# Designing a minibinder for a predicted nucleotidyltransferase

The target is a predicted nucleotidyltransferase from Sporomusaceae, or possibly one domain of it.

Target sequence: MAGQPAKRVGVNEVRGKILPLCQERPTIAAVFLFGSYGTCYQTQFSDIDLGVLFFPDGIPNLRGEMGLAGAFSSALGRDDVDLVIMNKAPLPLRYRIVAEGEILYEKDYVYTSDFLAATYKYFLDYNIDYRMFMAEYSRSLKEAYKVNG

Starting binder: MTEKEKRKKVAKEIIEKAEAEIEKAAEYDPELREEVEEIIDAILNPELSPEEQLELIEEFNEKHKGEEKKREAIFTIVDGFFKMAVAKKMLKN

This is the structural model for those sequences.
Amino acid sequence: MAGQPAKRVGVNEVRGKILPLCQERPTIAAVFLFGSYGTCYQTQFSDIDLGVLFFPDGIPNLRGEMGLAGAFSSALGRDDVDLVIMNKAPLPLRYRIVAEGEILYEKDYVYTSDFLAATYKYFLDYNIDYRMFMAEYSRSLKEAYKVNG
Amino acid sequence: MTEKEKRKKVAKEIIEKAEAEIEKAAEYDPELREEVEEIIDAILNPELSPEEQLELIEEFNEKHKGEEKKREAIFTIVDGFFKMAVAKKMLKN
């Protein structure tokens, strides 16, 4: 119980620190926190994993993405911030962020909700092939390399 | 109007529009509506294991595999339920 309130404080601190950055950038539609940070699985080595959703006309190129990653790292005062551009992410990663993630910032409710709904819809159509692939892939990796975490 | 009140109003409009679209798409097949609703609830249920969810998805897809005539209605109903669920989820934040 005590650890859970402290982890909520950390999430709220992240939310507060990124808010000005998100407000200054009109192309950012939403920001999600995902991964282990702010959960019961958080460790001292957990990165801050952020998924950033952009409006269609503002999706960054590689240079813009690197600049944005630097801006988030600076705002958070950390160098362990991982950034995913959700518009470009493979569907399995988009689904993970949408299903497991927590919204830290949302600029446009309709656009964001439409993106999330579409992600779920396309994942339903995709999921049979994906899950069978990931189950076989994960099993093979565990046998060969002991991968997973 | 506060930002929270604006979000609630938009969410209500999304939900109402989605409900109307679902009802129209399922007008002649109310069992399809219920069946789609069940699979959506399963996909969004964190208490089901991924394996359990996959079994339900596979069963649903296999049952409707040869039903091309129903395919547009199924997509509309699925789309509507996901829009409703996401709208509700986003209000909690």

All structures and binding changes here are computer predictions, not laboratory measurements.

## Binder helices 3 and 4

Step 1. Is the E51S/Q53L/K83E variant predicted to bind less well than the starting design? Binder residues Glu51 and Gln53 sit in helix 3 and Lys83 in helix 4. Their contacts are unknown, because the starting design cannot be reliably placed on the target.

Result: Yes, less well. The variant's placement is also uncertain, so contacts offer no explanation. The starting design remains the current lead.

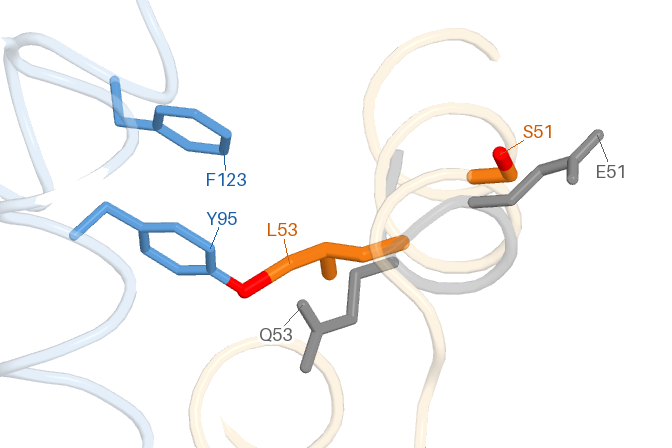
Q53L and E51S near target Tyr95 and Phe123, with the old binder laid onto the new pose, old side chains gray, new ones orange and target residues blue. Throughout, dashed lines are the polar contacts of just the one model drawn; some don't hold up in repeat predictions, and the text doesn't count them.

Step 2. Does F75D/M90R help or hurt predicted binding? Phe75 and Met90 are hydrophobic residues of binder helix 4, neither with known contacts.

Result: It helps greatly, and the variant becomes the current lead. Arg90 forms a salt bridge with target Glu106, lies against Tyr109, and hydrogen-bonds to Ser113 and the Tyr109 backbone. Asp75 sits near the like charge of target Asp125. Arg90 looks the likelier anchor, but this step cannot separate the mutations.

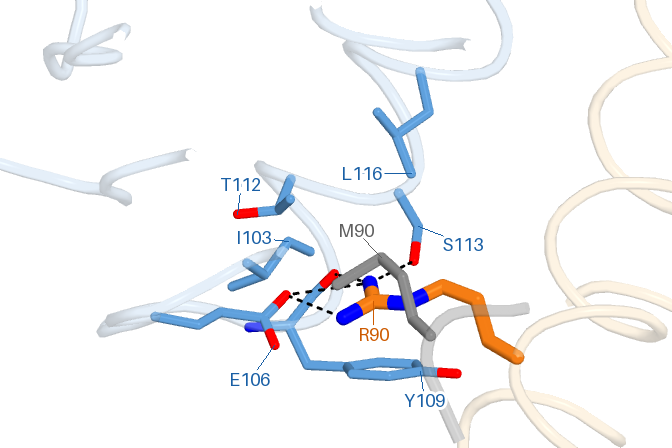
M90R beside target Glu106, Tyr109 and Ser113.

## Binder helix 4 and its neighbors

Step 3. Is A11R/L44R/R90A expected to improve or spoil binding? Ala11, in binder helix 1, touches target Tyr109; Leu44, in helix 2, touches Tyr120; and Arg90 engages Glu106, Tyr109 and Ser113.

Result: It spoils predicted binding badly and is dropped. The binder no longer has a dependable placement. Alanine cannot make Arg90's polar bonds, and the new arginines put bulky charges at nonpolar contacts, so any of the mutations could contribute.

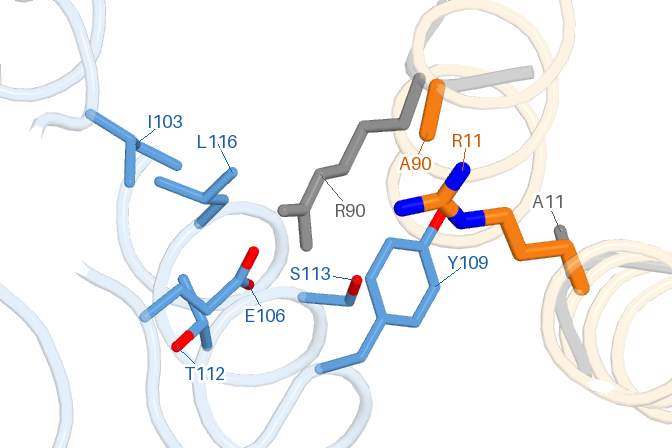
R90A and A11R near target Glu106, Tyr109 and Ser113, with the variant laid onto the earlier design's pose.

Step 4. Does the R90K variant bind less well than the current lead in the model? This changes only Arg90, the partner of target Glu106, Tyr109 and Ser113.

Result: Yes, far less well, and its placement becomes uncertain. Arg90 stays. Positive charge alone appears insufficient: lysine lacks the flat guanidinium group that lets arginine donate several hydrogen bonds while lying against a ring.

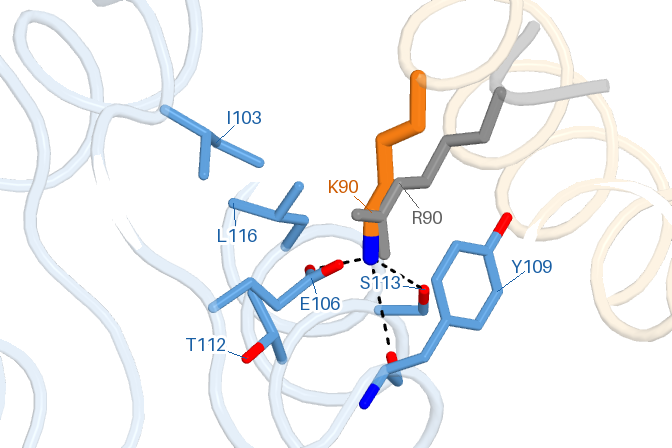
R90K near target Glu106, Tyr109 and Ser113.

Step 5. Does K83Q help or hurt modelled binding? Lys83, in binder helix 4, only grazes target Asp114 and Ala117.

Result: It hurts, and Lys83 stays. Gln83 hydrogen-bonds to Asp114 and rests against Ala117. These closer contacts do not explain the decline, and they show that a new hydrogen bond need not improve a design.

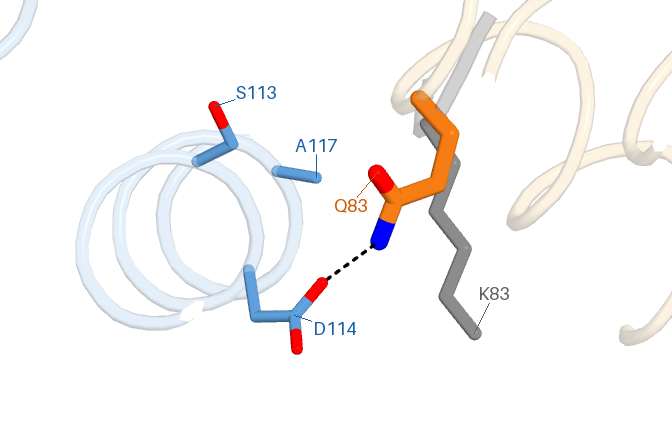
K83Q beside target Ser113, Asp114 and Ala117.

## Binder helix 1 and position 90

Step 6. Is V10L predicted to improve or spoil binding? Val10, in binder helix 1, touches target Tyr109.

Result: It improves predicted binding and joins the current lead. Leu10 keeps Tyr109 and also reaches Val110, although binder Leu44 loses contact with Tyr120. The longer side chain probably covers this hydrophobic patch more fully.

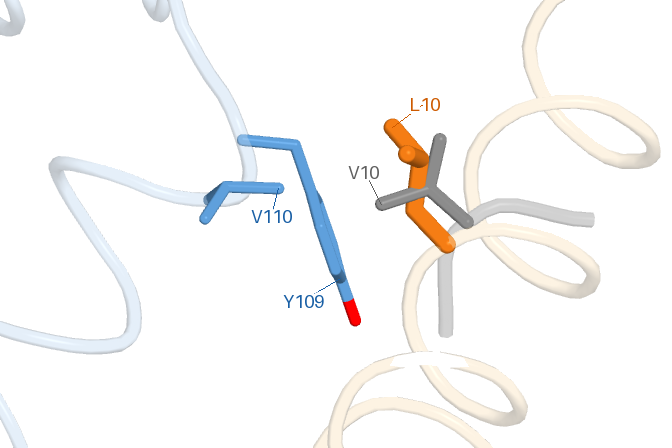
V10L beside target Tyr109 and Val110.

Step 7. Is the A11G variant expected to bind less well than the current lead? The methyl group of binder Ala11 rests against target Tyr109.

Result: No, about as well, and Ala11 is retained. Gly11 only brushes the tyrosine, which suggests that the methyl group contributes little.

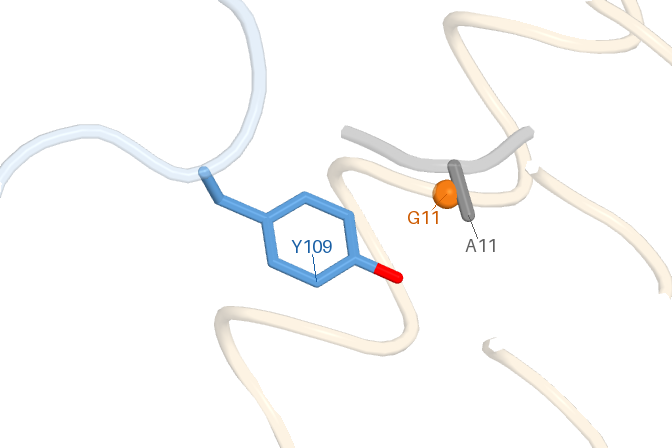
A11G beside target Tyr109.

Step 8. Does A11R on its own help or hurt predicted binding? The same small contact with target Tyr109 is at stake.

Result: It hurts greatly and is dropped. Arg11 touches and hydrogen-bonds to Tyr109, but the binder repositions. Leu44 regains target Tyr120 and Arg90 bonds to the Tyr109 backbone, while binder Asp79 and Phe82 lose their packing against Lys121 and Leu124, respectively. The long arginine may fit only by unsettling helix 4.

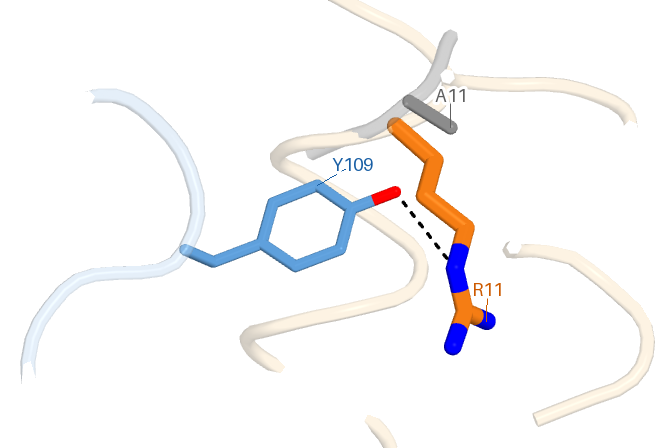
A11R beside target Tyr109.

Step 9. Does R90L improve or spoil binding in the model? Binder Arg90 currently pairs with target Glu106, lies against Tyr109 and hydrogen-bonds to Ser113.

Result: It spoils modelled binding, so Arg90 stays. Leu90 nestles among Tyr109, Thr112, Ser113 and Leu116, and the binder moves. It gains contacts with target Val98, Tyr109 and Tyr120, but Asp79 loses its packing against Lys121 and Lys83 leaves Ala117. Nonpolar contact apparently cannot replace arginine's polar bonds.

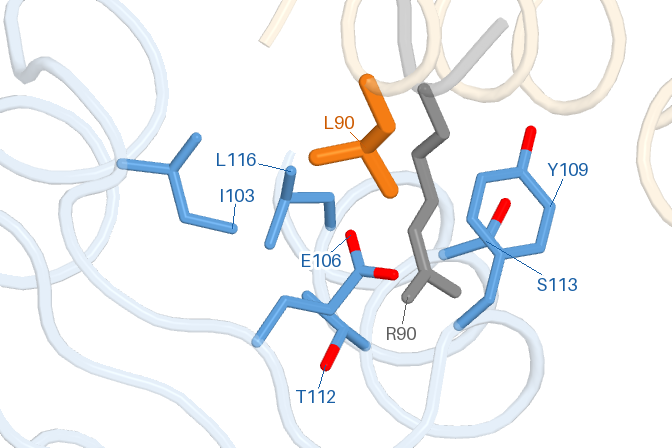
R90L among target Tyr109, Thr112, Ser113 and Leu116, with the old binder laid onto the new pose.

Step 10. Is the R7H variant predicted to bind less well than the current lead? Arg7, in binder helix 1, lies against target Tyr109.

Result: No, about as well, and the lead is unchanged. His7 also touches Tyr109, so either flat group seems able to serve here.

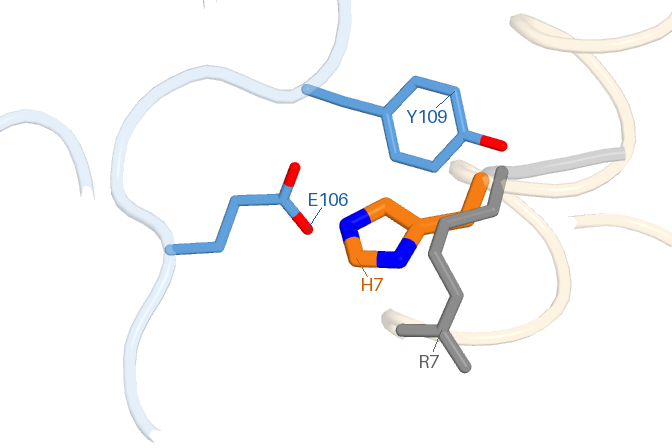
R7H beside target Glu106 and Tyr109.

## Across the binder's helical face

Step 11. Does A85M help or hurt predicted binding? Ala85, in binder helix 4, makes no consistent contact with the target.

Result: It helps, and joins the current lead. Met85 reaches target Tyr120. Its long, flexible, nonpolar side chain probably spans a gap to the ring that alanine leaves open.

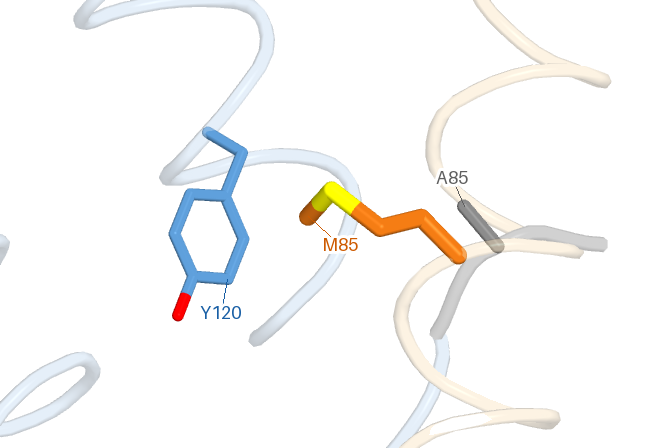
A85M beside target Tyr120.

Step 12. Is R7H/N61Y/K65M expected to improve or spoil binding? In this lead, Arg7 touches target Tyr109 and forms a salt bridge with Glu106. Binder Asn61, in helix 3, and Lys65, in a loop, have no lasting target contacts.

Result: It improves predicted binding, and all three mutations are carried forward. His7 keeps Tyr109 without the salt bridge, Tyr61 meets target Ile128, and Met65 stays clear of the target. Binder Ile57 also gains contact with Met132. R7H alone made little difference earlier, so added hydrophobic contact along helix 3 is a plausible cause, though N61Y is not tested separately.

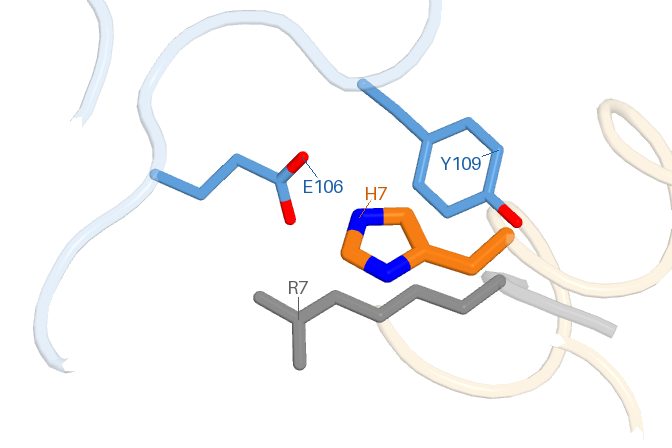
R7H beside target Glu106 and Tyr109.

Step 13. Does the K83P variant bind less well than the current lead in the model? Binder Lys83 still only skims target Asp114 and Ala117.

Result: No, about as well, and Lys83 is retained. Pro83 touches Ala117, and the binder settles differently. Its Glu58 and Glu62 pair with target Arg131, and Glu62 touches Ile128, while Ala11 leaves Tyr109 and Ile43 leaves Leu124 and Ile128. These changes may offset one another. Since proline is also uncharged, lost charge alone seems not to explain the K83Q result.

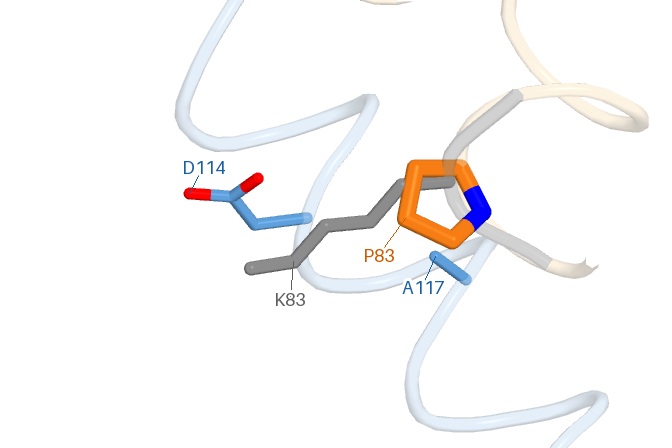
K83P beside target Asp114 and Ala117.

Step 14. Does P50V/F82M/R90F help or hurt modelled binding? Pro50, in binder helix 3, grazes target Arg131. Phe82, in helix 4, sits among Ala117, Tyr120, Lys121 and Leu124, and Arg90 holds Glu106, Tyr109 and Ser113.

Result: It hurts greatly and is dropped. Val50 has no regular partner, Met82 loses Ala117, and Phe90 touches Ile103, Glu106, Tyr109, Thr112 and Ser113 without polar bonds. Contacts rearrange elsewhere too, and binder Asp75 loses a salt bridge it has formed with target Lys121. Removing Arg90 is a likely contributor, given the lysine and leucine results, but the other mutations may share the blame.

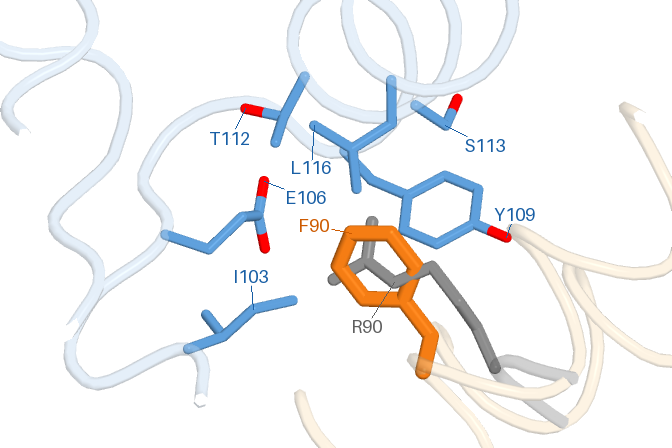
R90F among target Ile103, Glu106, Tyr109, Thr112 and Ser113.

Step 15. Is A11D predicted to improve or spoil binding? Binder Ala11 rests against target Tyr109.

Result: It seems to do neither, and Ala11 stays. Asp11 touches and hydrogen-bonds to Tyr109. Binder Glu58 and Tyr61 gain contact with Leu124, and Tyr61 bonds to Asp125, while Ile43 leaves Leu124 and Ile128 and Gln53 loses its hydrogen bond to Arg131. Position 11 thus appears to tolerate short side chains, and arginine's problem may be its length or positive charge.

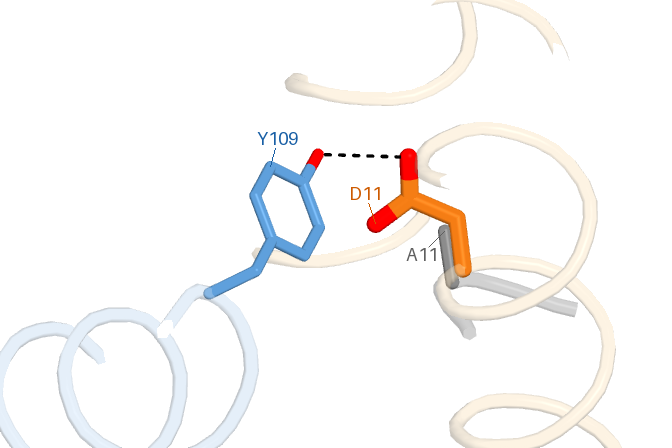
A11D beside target Tyr109.

Step 16. Is the L10I/F82Y variant expected to bind less well than the current lead? Binder Leu10 covers target Tyr109 and Val110, and Phe82 contacts Ala117, Tyr120, Lys121 and Leu124.

Result: No, about as well, and neither mutation is kept. Ile10 loses Val110, while Tyr82 keeps phenylalanine's partners, as suits a similar ring. Binder helix 3 gains contact with Tyr120 and Leu124, but Ile43 and Gln53 lose the same interactions as in step 15. Small gains and losses may cancel.

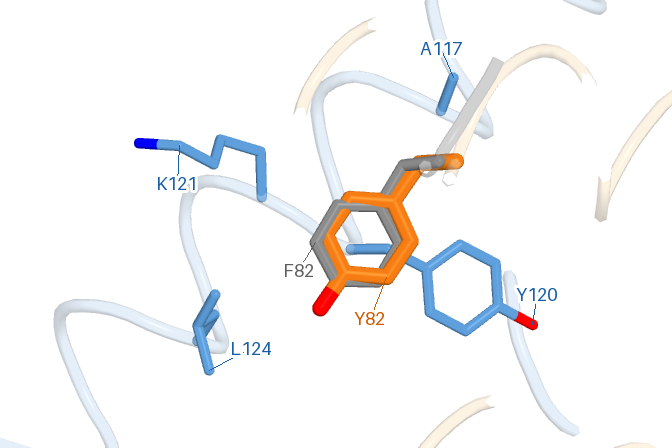
F82Y among target Ala117, Tyr120, Lys121 and Leu124.

## What this target wants from a binder

The best design comes from step 12 and carries R7H/V10L/N61Y/K65M/F75D/A85M/M90R. It is predicted to bind far better than the starting design, with a confidently modelled interface.

Final binder: MTEKEKHKKLAKEIIEKAEAEIEKAAEYDPELREEVEEIIDAILNPELSPEEQLELIEEFYEKHMGEEKKREAIDTIVDGFFKMMVAKKRLKN

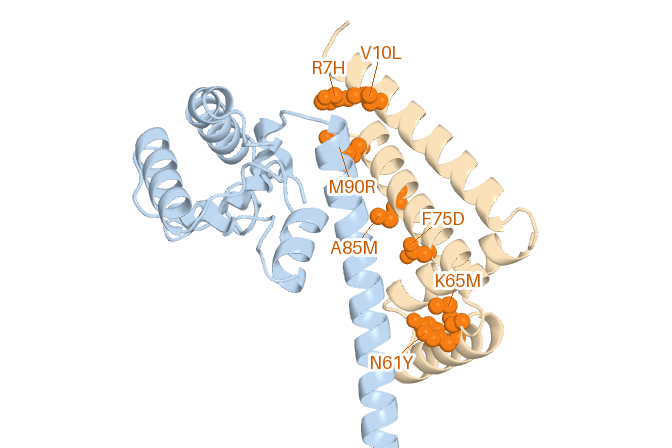
The whole final complex, with the target pale blue, the binder pale orange and side chains that differ from the start shown as orange spheres.

The predictions most clearly favor arginine at binder position 90, where it engages target Glu106, Tyr109 and Ser113 together. Helix 1 also surrounds Tyr109, through His7, Leu10, Ala11 and Ile14. Leucine is preferred to valine at position 10, short side chains suit position 11, and either arginine or histidine serves at position 7.

Along the target's helical surface, the predictions favor broad hydrophobic coverage. Binder Phe82 and Val86 lie over Ala117 and Tyr120, with tyrosine apparently tolerated at position 82, and methionine is preferred to alanine at position 85. Ile43, Leu44, Leu54, Ile57 and Tyr61 together cover target Leu124, Ile128, Met132 and Ala135.

Polar partners complete the modelled interface, although none is tested alone. Binder Asp75 and Asp79 pair with target Lys121, Glu58 pairs with Arg139, Gln53 bonds to Arg131, and Lys89 bonds to Tyr120.

The predictions argue against replacing Arg90, even with lysine, and against arginine at position 11 or glutamine at position 83. They favor judging a new contact by its effect on the whole interface, since a local hydrogen bond or extra packing can come with losses elsewhere.